# Fitting a minibinder to an acidic patch on a phage integrase SAM-like domain

How does a small protein grip a surface that is both charged and greasy? Acidic side chains give up their water reluctantly, while the nonpolar groups between them favor being covered. That was the problem posed by this site on a phage integrase SAM-like domain-containing protein from Bacillaceae. All structures and effects of mutation described here were computed, not measured.

The target: MRKGTRKHGRVTAARKITESFTMTEMFERFMWFKNSEGLAPRTNEEYQLHFQWLLDFLAQDLSKEQMTLDVFLEWIDFMLNDKGLQPTTVNIRVRTIRAFLRWCYLEKLIDEPVHERFKPMKRSIY

The starting binder, 87 residues long: EWERFYAAAMNPDITNEELRRLIVELPRFPLSDIEALLEALERKYKALHALGKGGDPEAGEKGSKYKFRFYVLRRQYKTIAAERARQ

The two are predicted to dock like this:
């Protein structure tokens, strides 16, 4: 038998490895949590849509190691500069994803507080 | 087979299904080849965006398609490089 098993029985390391979720699995747990807090159905639908648009940009699911600052900065740049979305539209989506990433960090699903490293665009002077 | 892969990756009219196939196949190639493709994609989208800023919106839109492809393949490259470093 090969093993993914280690001969000396290091259960702690193996269990930690098997507890890693993909970003989509994390989002499913996030939405379950938000719904238990009484999230309005319309807001639930908006969060799902915002996350789907992020996945469309990524073209694939991400591991926790791939959920890096650079990815989310590339996403924001693309929405503003390639899709031509208005800053207010971009900010709405950014707020959803930052809330998700904050929750992921607080739940120890990701190791870095990525959500603190990018912010919605501040007030437009106009 | 790299030449054929490279030509497909640089094809201006790639479909989403073809892009997914490129993502799956990318690990077949040496890191140096993948890096060269990424450099070519980056140069391509930046050149097209420059034309877009100069008043050619179709070039700008094409540049955004190459920029998207560049981001997708670069994420895959980073995964491939990390996996090979562990071997």
């Amino acid at each position: 038998m090969r093993k993914g098993t280690r001969k000396h029985g290091r259960v702690t390391a193996a269990r930690k490895i098997t507890e890693s979720f993909t970003m989509t699995e994390m989002f499913e747990r996030f939405m379950w949590f938000k719904n238990s807090e009484g999230l309005a159905p319309r807001t639930n639908e908006e969060y799902q849509l915002h996350f789907q648009w992020l996945l469309d940009f990524l073209a694939q699911d991400l591991s926790k190691e791939q959920m890096t600052l650079d990815v989310f900065l590339e996403w924001i740049d693309f929405m503003l500069n390639d899709k031509g979305l208005q800053p207010t539209t971009v900010n709405i989506r950014v707020r959803t994803i930052r809330a998700f990433l904050r929750w992921c960090y607080l739940e120890k699903l990701i190791d870095e507080p990525v959500h603190e490293r990018f912010k919605p665009m501040k007030r437009s002077i106009y | 087979e790299w030449e054929r892969f490279y030509a497909a990756a640089m094809n201006p009219d790639i479909t989403n299904e073809e892009l997914r196939r490129l993502i799956v196949e990318l690990p077949r190639f040496p890191l140096s080849d993948i890096e060269a493709l990424l450099e070519a994609l980056e140069r391509k989208y930046k050149a097209l965006h420059a034309l877009g800023k100069g008043g050619d919106p179709e070039a700008g839109e094409k540049g955004s398609k190459y920029k998207f492809r560049f981001y997708v393949l670069r994420r895959q490259y980073k995964t491939i490089a990390a996996e090979r470093a562990r071997q």

The binder's fourth helix made most of the modelled contacts. Its K67, R74 and R75 paired with the target's acids, while F68, Y71 and V72 covered the target's F57, F78 and A59. Every mutation was made in the binder, and each mutant was compared with the reference, the best design up to that point.

## K67R, R74Y and K78N

This trio was worth a look, because it greatly impaired predicted binding. Binder K67 had formed salt bridges with the target's D77 and D82, and R74 with the target's E74, while K78 only grazed the target's D70. The mutant had no reliable pose. Losing two positive charges may have mattered, but no mutation was isolated.

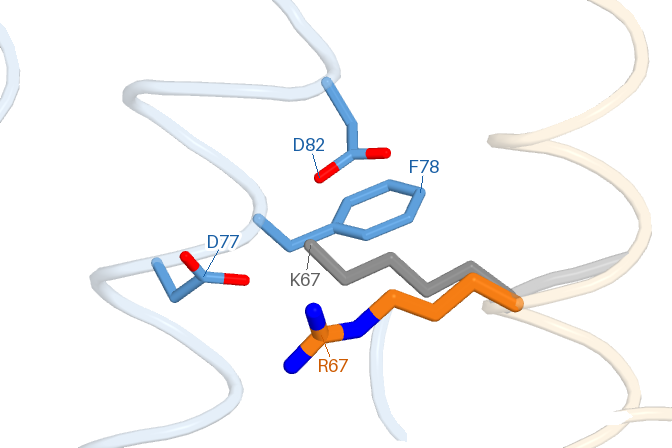
K67R overlaid on the earlier pose near target D77, F78 and D82, with the old side chain gray, the new one orange and target residues blue. These views use one predicted model apiece and draw its polar contacts as dashes; a bond that most other predictions lack is treated as absent in the text.

## Y71H

The modelled interaction of the Y71H mutant lost much strength against the reference. Tyrosine had rested against the target's F57 and E74; with histidine, no dependable arrangement emerged. The smaller, more polar ring probably covered that surface less well.

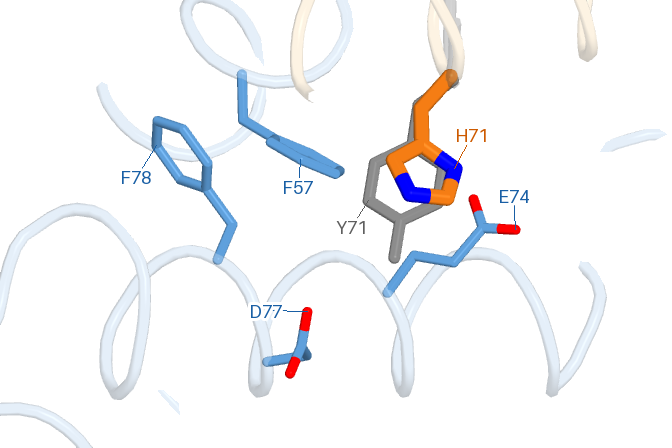
Y71H beside target F57, E74, D77 and F78.

## K67S

In terms of predicted binding, K67S was a large step backward. Serine has neither the charge nor the reach with which lysine had bridged the target's D77 and D82. The binder could no longer be placed with confidence, suggesting that this double salt bridge was an anchor.

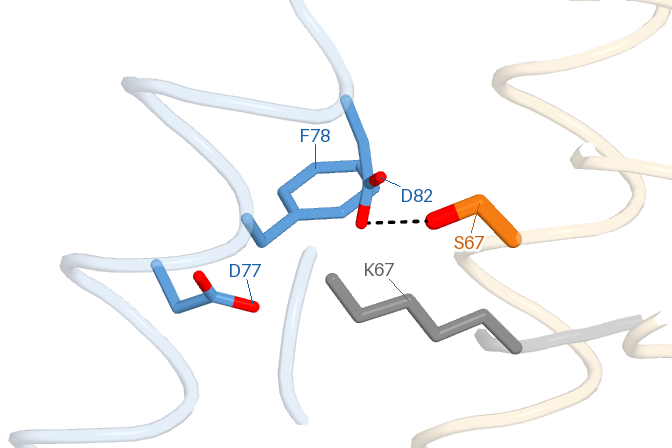
K67S beside target D77, F78 and D82.

## R75W

For R75W, the computed binding verdict was strongly unfavorable. Arginine had hydrogen-bonded to the backbone of the target's L58, lain against L58 and V71, and paired with E74. Tryptophan touched all three, plus F57, and hydrogen-bonded to E74, but binder V72 lost contact with the target's A59. Perhaps the bulky ring kept the helix from seating.

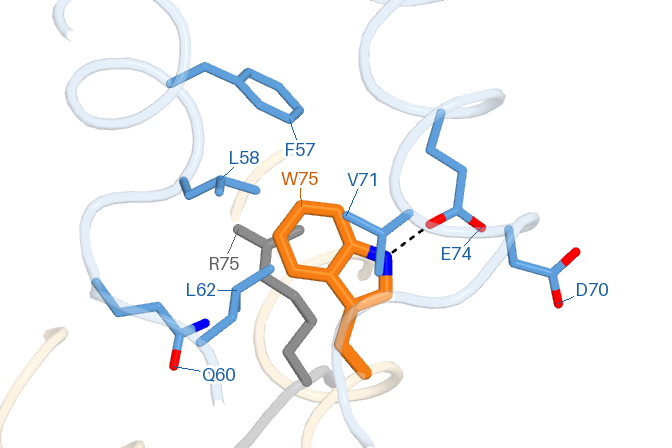
R75W among target F57, L58, Q60, L62, V71 and E74.

## S64L and R74A

This pair deserved attention because it sharply weakened predicted binding. Binder S64 had hydrogen-bonded to the target's D82, and R74 had paired with the target's E74. Neither leucine nor alanine can make such bonds, and the pose became uncertain. Either loss could have been responsible.

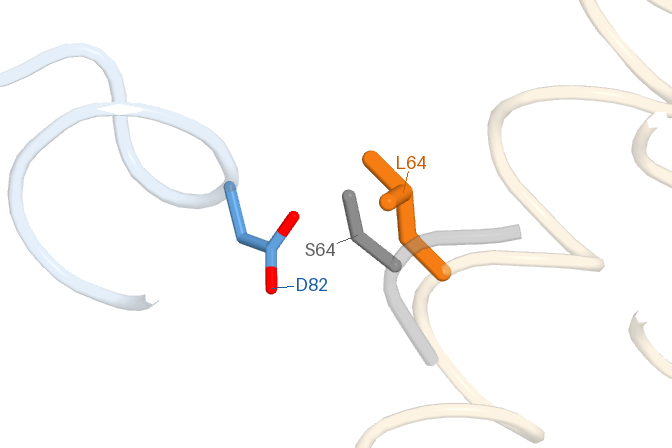
S64L beside target D82.

## I23Y and K67T

The I23Y/K67T mutant's predicted interaction fell far below the reference's, with no trustworthy pose. I23, on the binder's second helix, had merely brushed the target's A59 and Q60. Threonine, like serine, cannot form salt bridges with the target's D77 and D82, which may have been enough, although I23Y could have contributed.

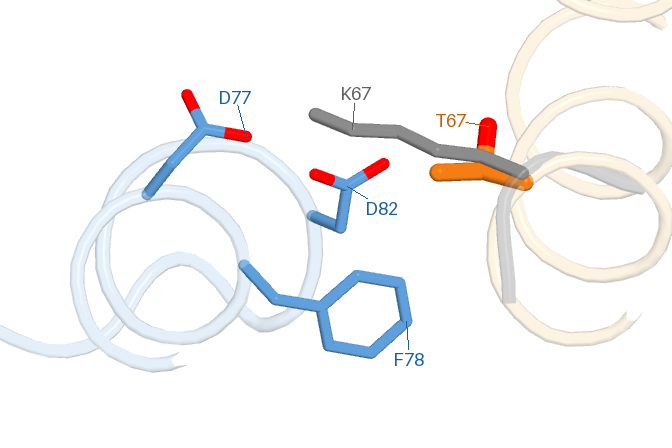
K67T overlaid on the earlier pose near target D77, F78 and D82.

## K67M, Y71R and R74N

For modelled binding, these three were a major setback. They removed the lysine serving the target's D77 and D82, the ring covering its F57, and the arginine paired with its E74. No convincing complex formed, and the new arginine evidently did not compensate.

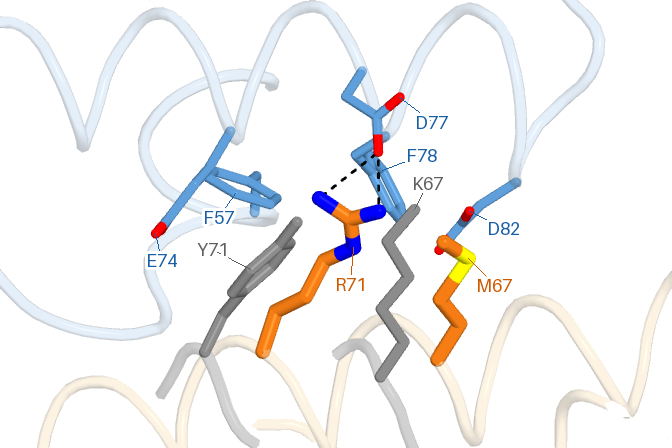
Y71R and K67M near target F57, E74, D77, F78 and D82.

## K67I and R74Y

Looking at K67I with R74Y, the predicted verdict was heavily unfavorable. Two neutral side chains replaced the binder's partners for the target's D77, D82 and E74, and the binder found no settled position. Leaving those acids unpaired was a plausible cause.

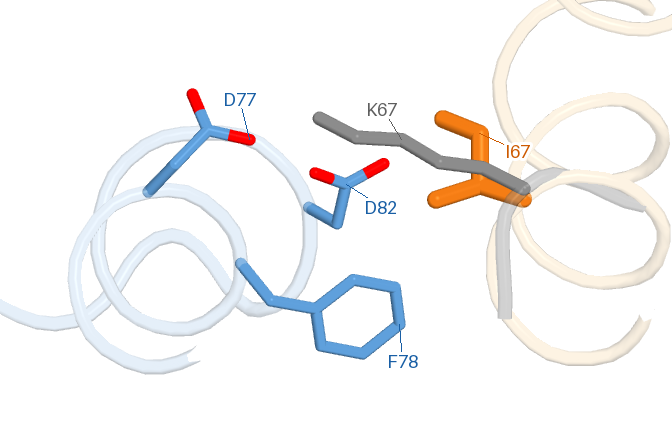
K67I overlaid on the earlier pose near target D77, F78 and D82.

## K44E

K44E was worth a look, because it improved predicted binding. Neither lysine nor glutamate at this position on the binder's third helix touched the target consistently, and binder R75 lost its salt bridge with the target's E74. The contacts did not explain the gain. This mutant became the reference.

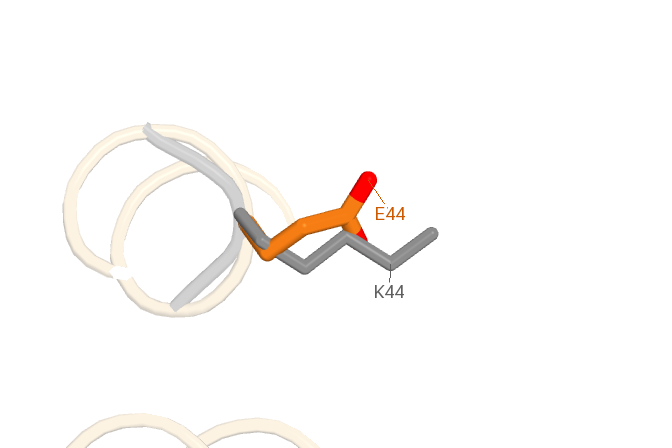
K44E, with no target residue close enough to be drawn.

## R43A, E44K and K78R

This mutant's computed interaction lost strength against the new reference. Binder positions 43 and 44 had no stable target contact before or after. K78 had by now been paired with the target's D70, whereas R78 hardly reached it. That loss or the reversal of K44E could have contributed; the reference stood.

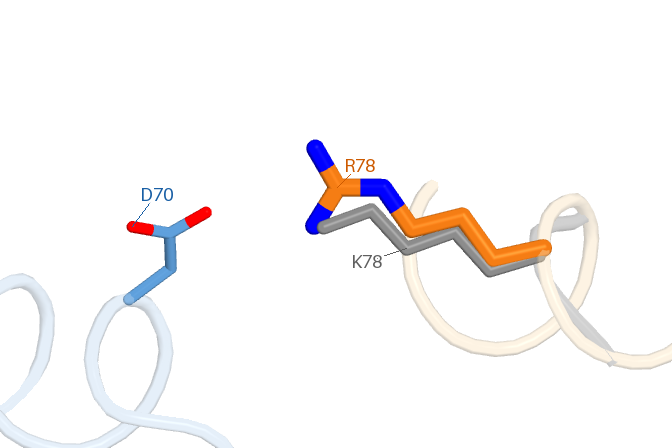
K78R near target D70, with the old binder overlaid on the new pose.

## V72L and R75Q

In predicted binding, V72L with R75Q was a long step backward. Binder V72 had sat against the target's A59, and R75 had held the target's L58 by packing and a backbone hydrogen bond. Leucine may have crowded the loop, or glutamine fitted poorly, but without a reliable pose this remained speculation.

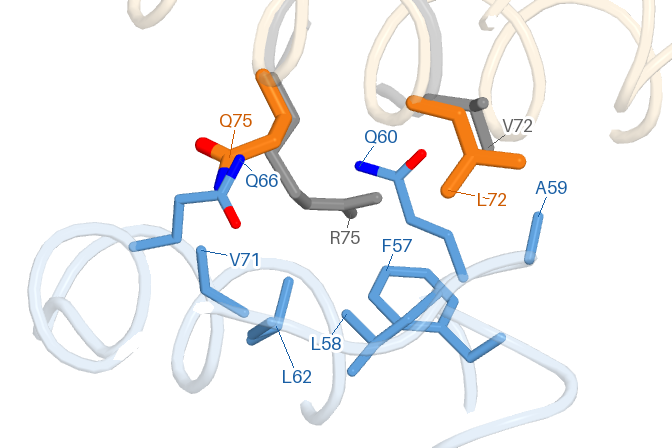
R75Q and V72L overlaid on the earlier pose near target F57, L58, A59, Q60, L62, Q66 and V71.

## R74V and R75F

For R74V with R75F, the modelled verdict was very unfavorable, and the placement doubtful. Valine removed the salt bridge to the target's E74, and phenylalanine could not supply the hydrogen bond to its L58 backbone. As with tryptophan, a ring at binder position 75 may have fitted badly, though it was not tested alone here.

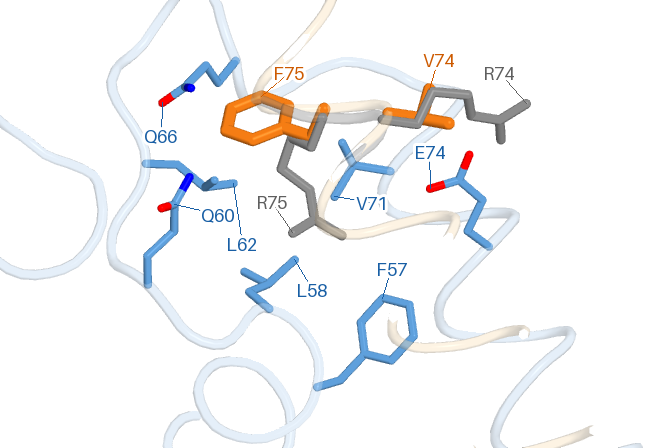
R75F and R74V overlaid on the earlier pose near target F57, L58, Q60, L62, Q66, V71 and E74.

## R75I and K78R

This pair merited a look, because it strengthened predicted binding. Binder I75 gave up arginine's hold on the target's L58 and nestled against Q60, L62, Q66 and V71. R78 kept the salt bridge to the target's D70. The binder also gained hydrogen bonds to the target's Q60, from Q76 and, through backbone, from V72. A compact branched side chain may have let the helix settle against the loop, though neither mutation was isolated. Both entered the reference.

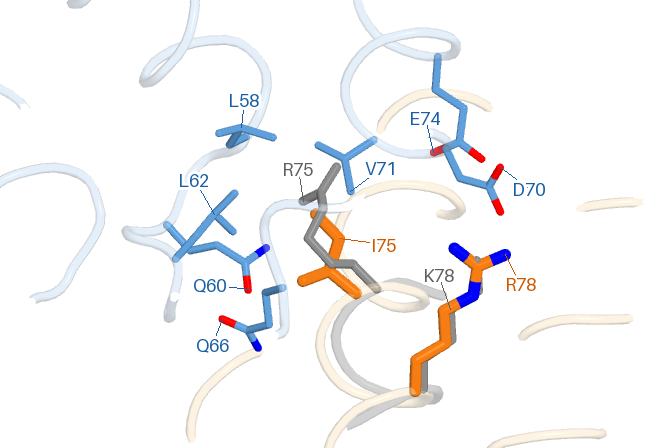
R75I and K78R near target L58, Q60, L62, Q66, D70, V71 and E74.

## N16Q, R21Q and R74K

The predicted interaction of this triple mutant gained strength over the reference. Positions 16 and 21, on the binder's second helix, made no lasting target contact either way. K74 preserved the salt bridge to the target's E74, and binder R78 added another, while K67 stopped packing against the target's F78. The shorter lysine may have made room for R78, but credit could not be assigned. All three were carried forward.

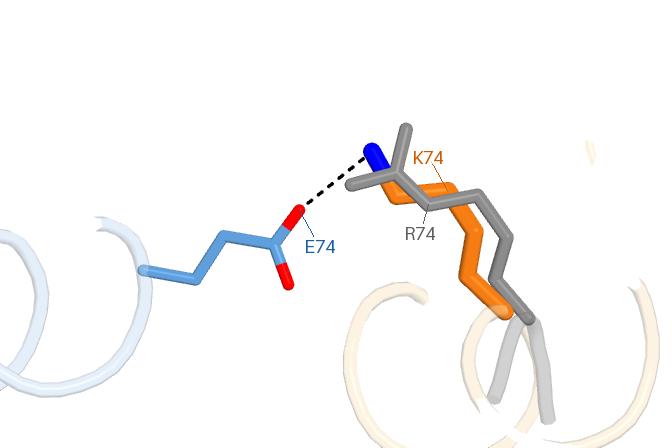
R74K beside target E74.

## H49T, Y71K and Q76H

In terms of expected binding, these mutations were a severe step down, leaving no credible pose. Binder H49, Y71 and Q76 had hydrogen-bonded to the target's D82, D77 and Q60, respectively, and Y71 had also covered F57. As with arginine earlier, positive charge at position 71 may have been a poor substitute for the ring.

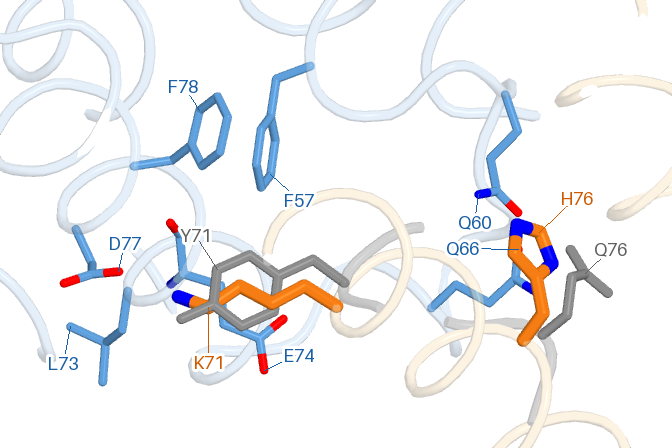
Y71K and Q76H overlaid on the earlier pose near target F57, Q60, Q66, E74, D77 and F78.

## R20K, V72A and Q76F

Looking at this combination, the predicted verdict was strongly unfavorable. Binder position 20 remained a marginal contact. A72 lost valine's packing on the target's A59 and the backbone hydrogen bond to Q60, while F76 traded a hydrogen bond to Q60 for packing against Q60 and Q66. Binder I23 also lost the target's A59, and I75 lost Q60 and L62, suggesting a loosened grip on the whole loop.

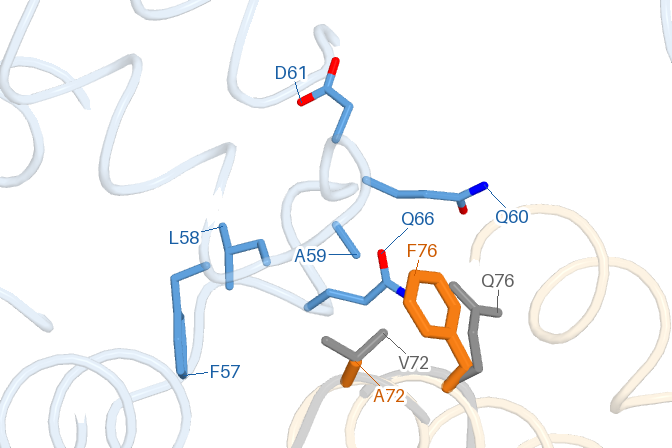
V72A and Q76F near target F57, L58, A59, Q60, D61 and Q66.

## What this target wants

The best design carried N16Q, R21Q, K44E, R74K, R75I and K78R. Its predicted binding was far better than the starting binder's, with a confidently modelled interface.

The final sequence: EWERFYAAAMNPDITQEELRQLIVELPRFPLSDIEALLEALEREYKALHALGKGGDPEAGEKGSKYKFRFYVLKIQYRTIAAERARQ

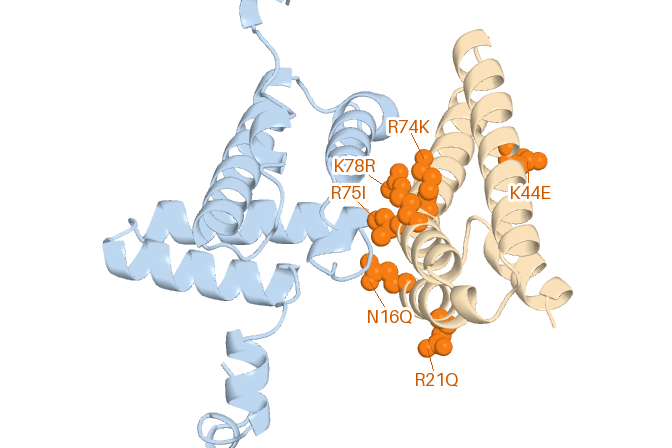
The final complex, with the target pale blue, the binder pale orange and side chains differing from the start as orange spheres.

The predictions favored long, positive side chains facing the target's acids: binder K67 for D77 and D82, K74 for E74, and R78 for D70 and E74. Between these, they favored aromatic cover, with binder F68 on the target's F57 and F78, and Y71 on F57 with its hydroxyl available to D77.

Along the target's A59–L62 loop, the preferred design used branched nonpolar residues, binder I23, V72 and I75. Hydrogen bonds completed the interface, from binder H49 and S64 to the target's D82, Q76 to Q60, and T79 to Q66. Glutamate at binder position 44 was favored for reasons the contacts left unclear.

Single mutations argued against serine at binder position 67, histidine at 71 and tryptophan at 75. Combined mutations suggested, less directly, avoiding neutral residues at 67 and 74, positive ones at 71, and changes in size at 72.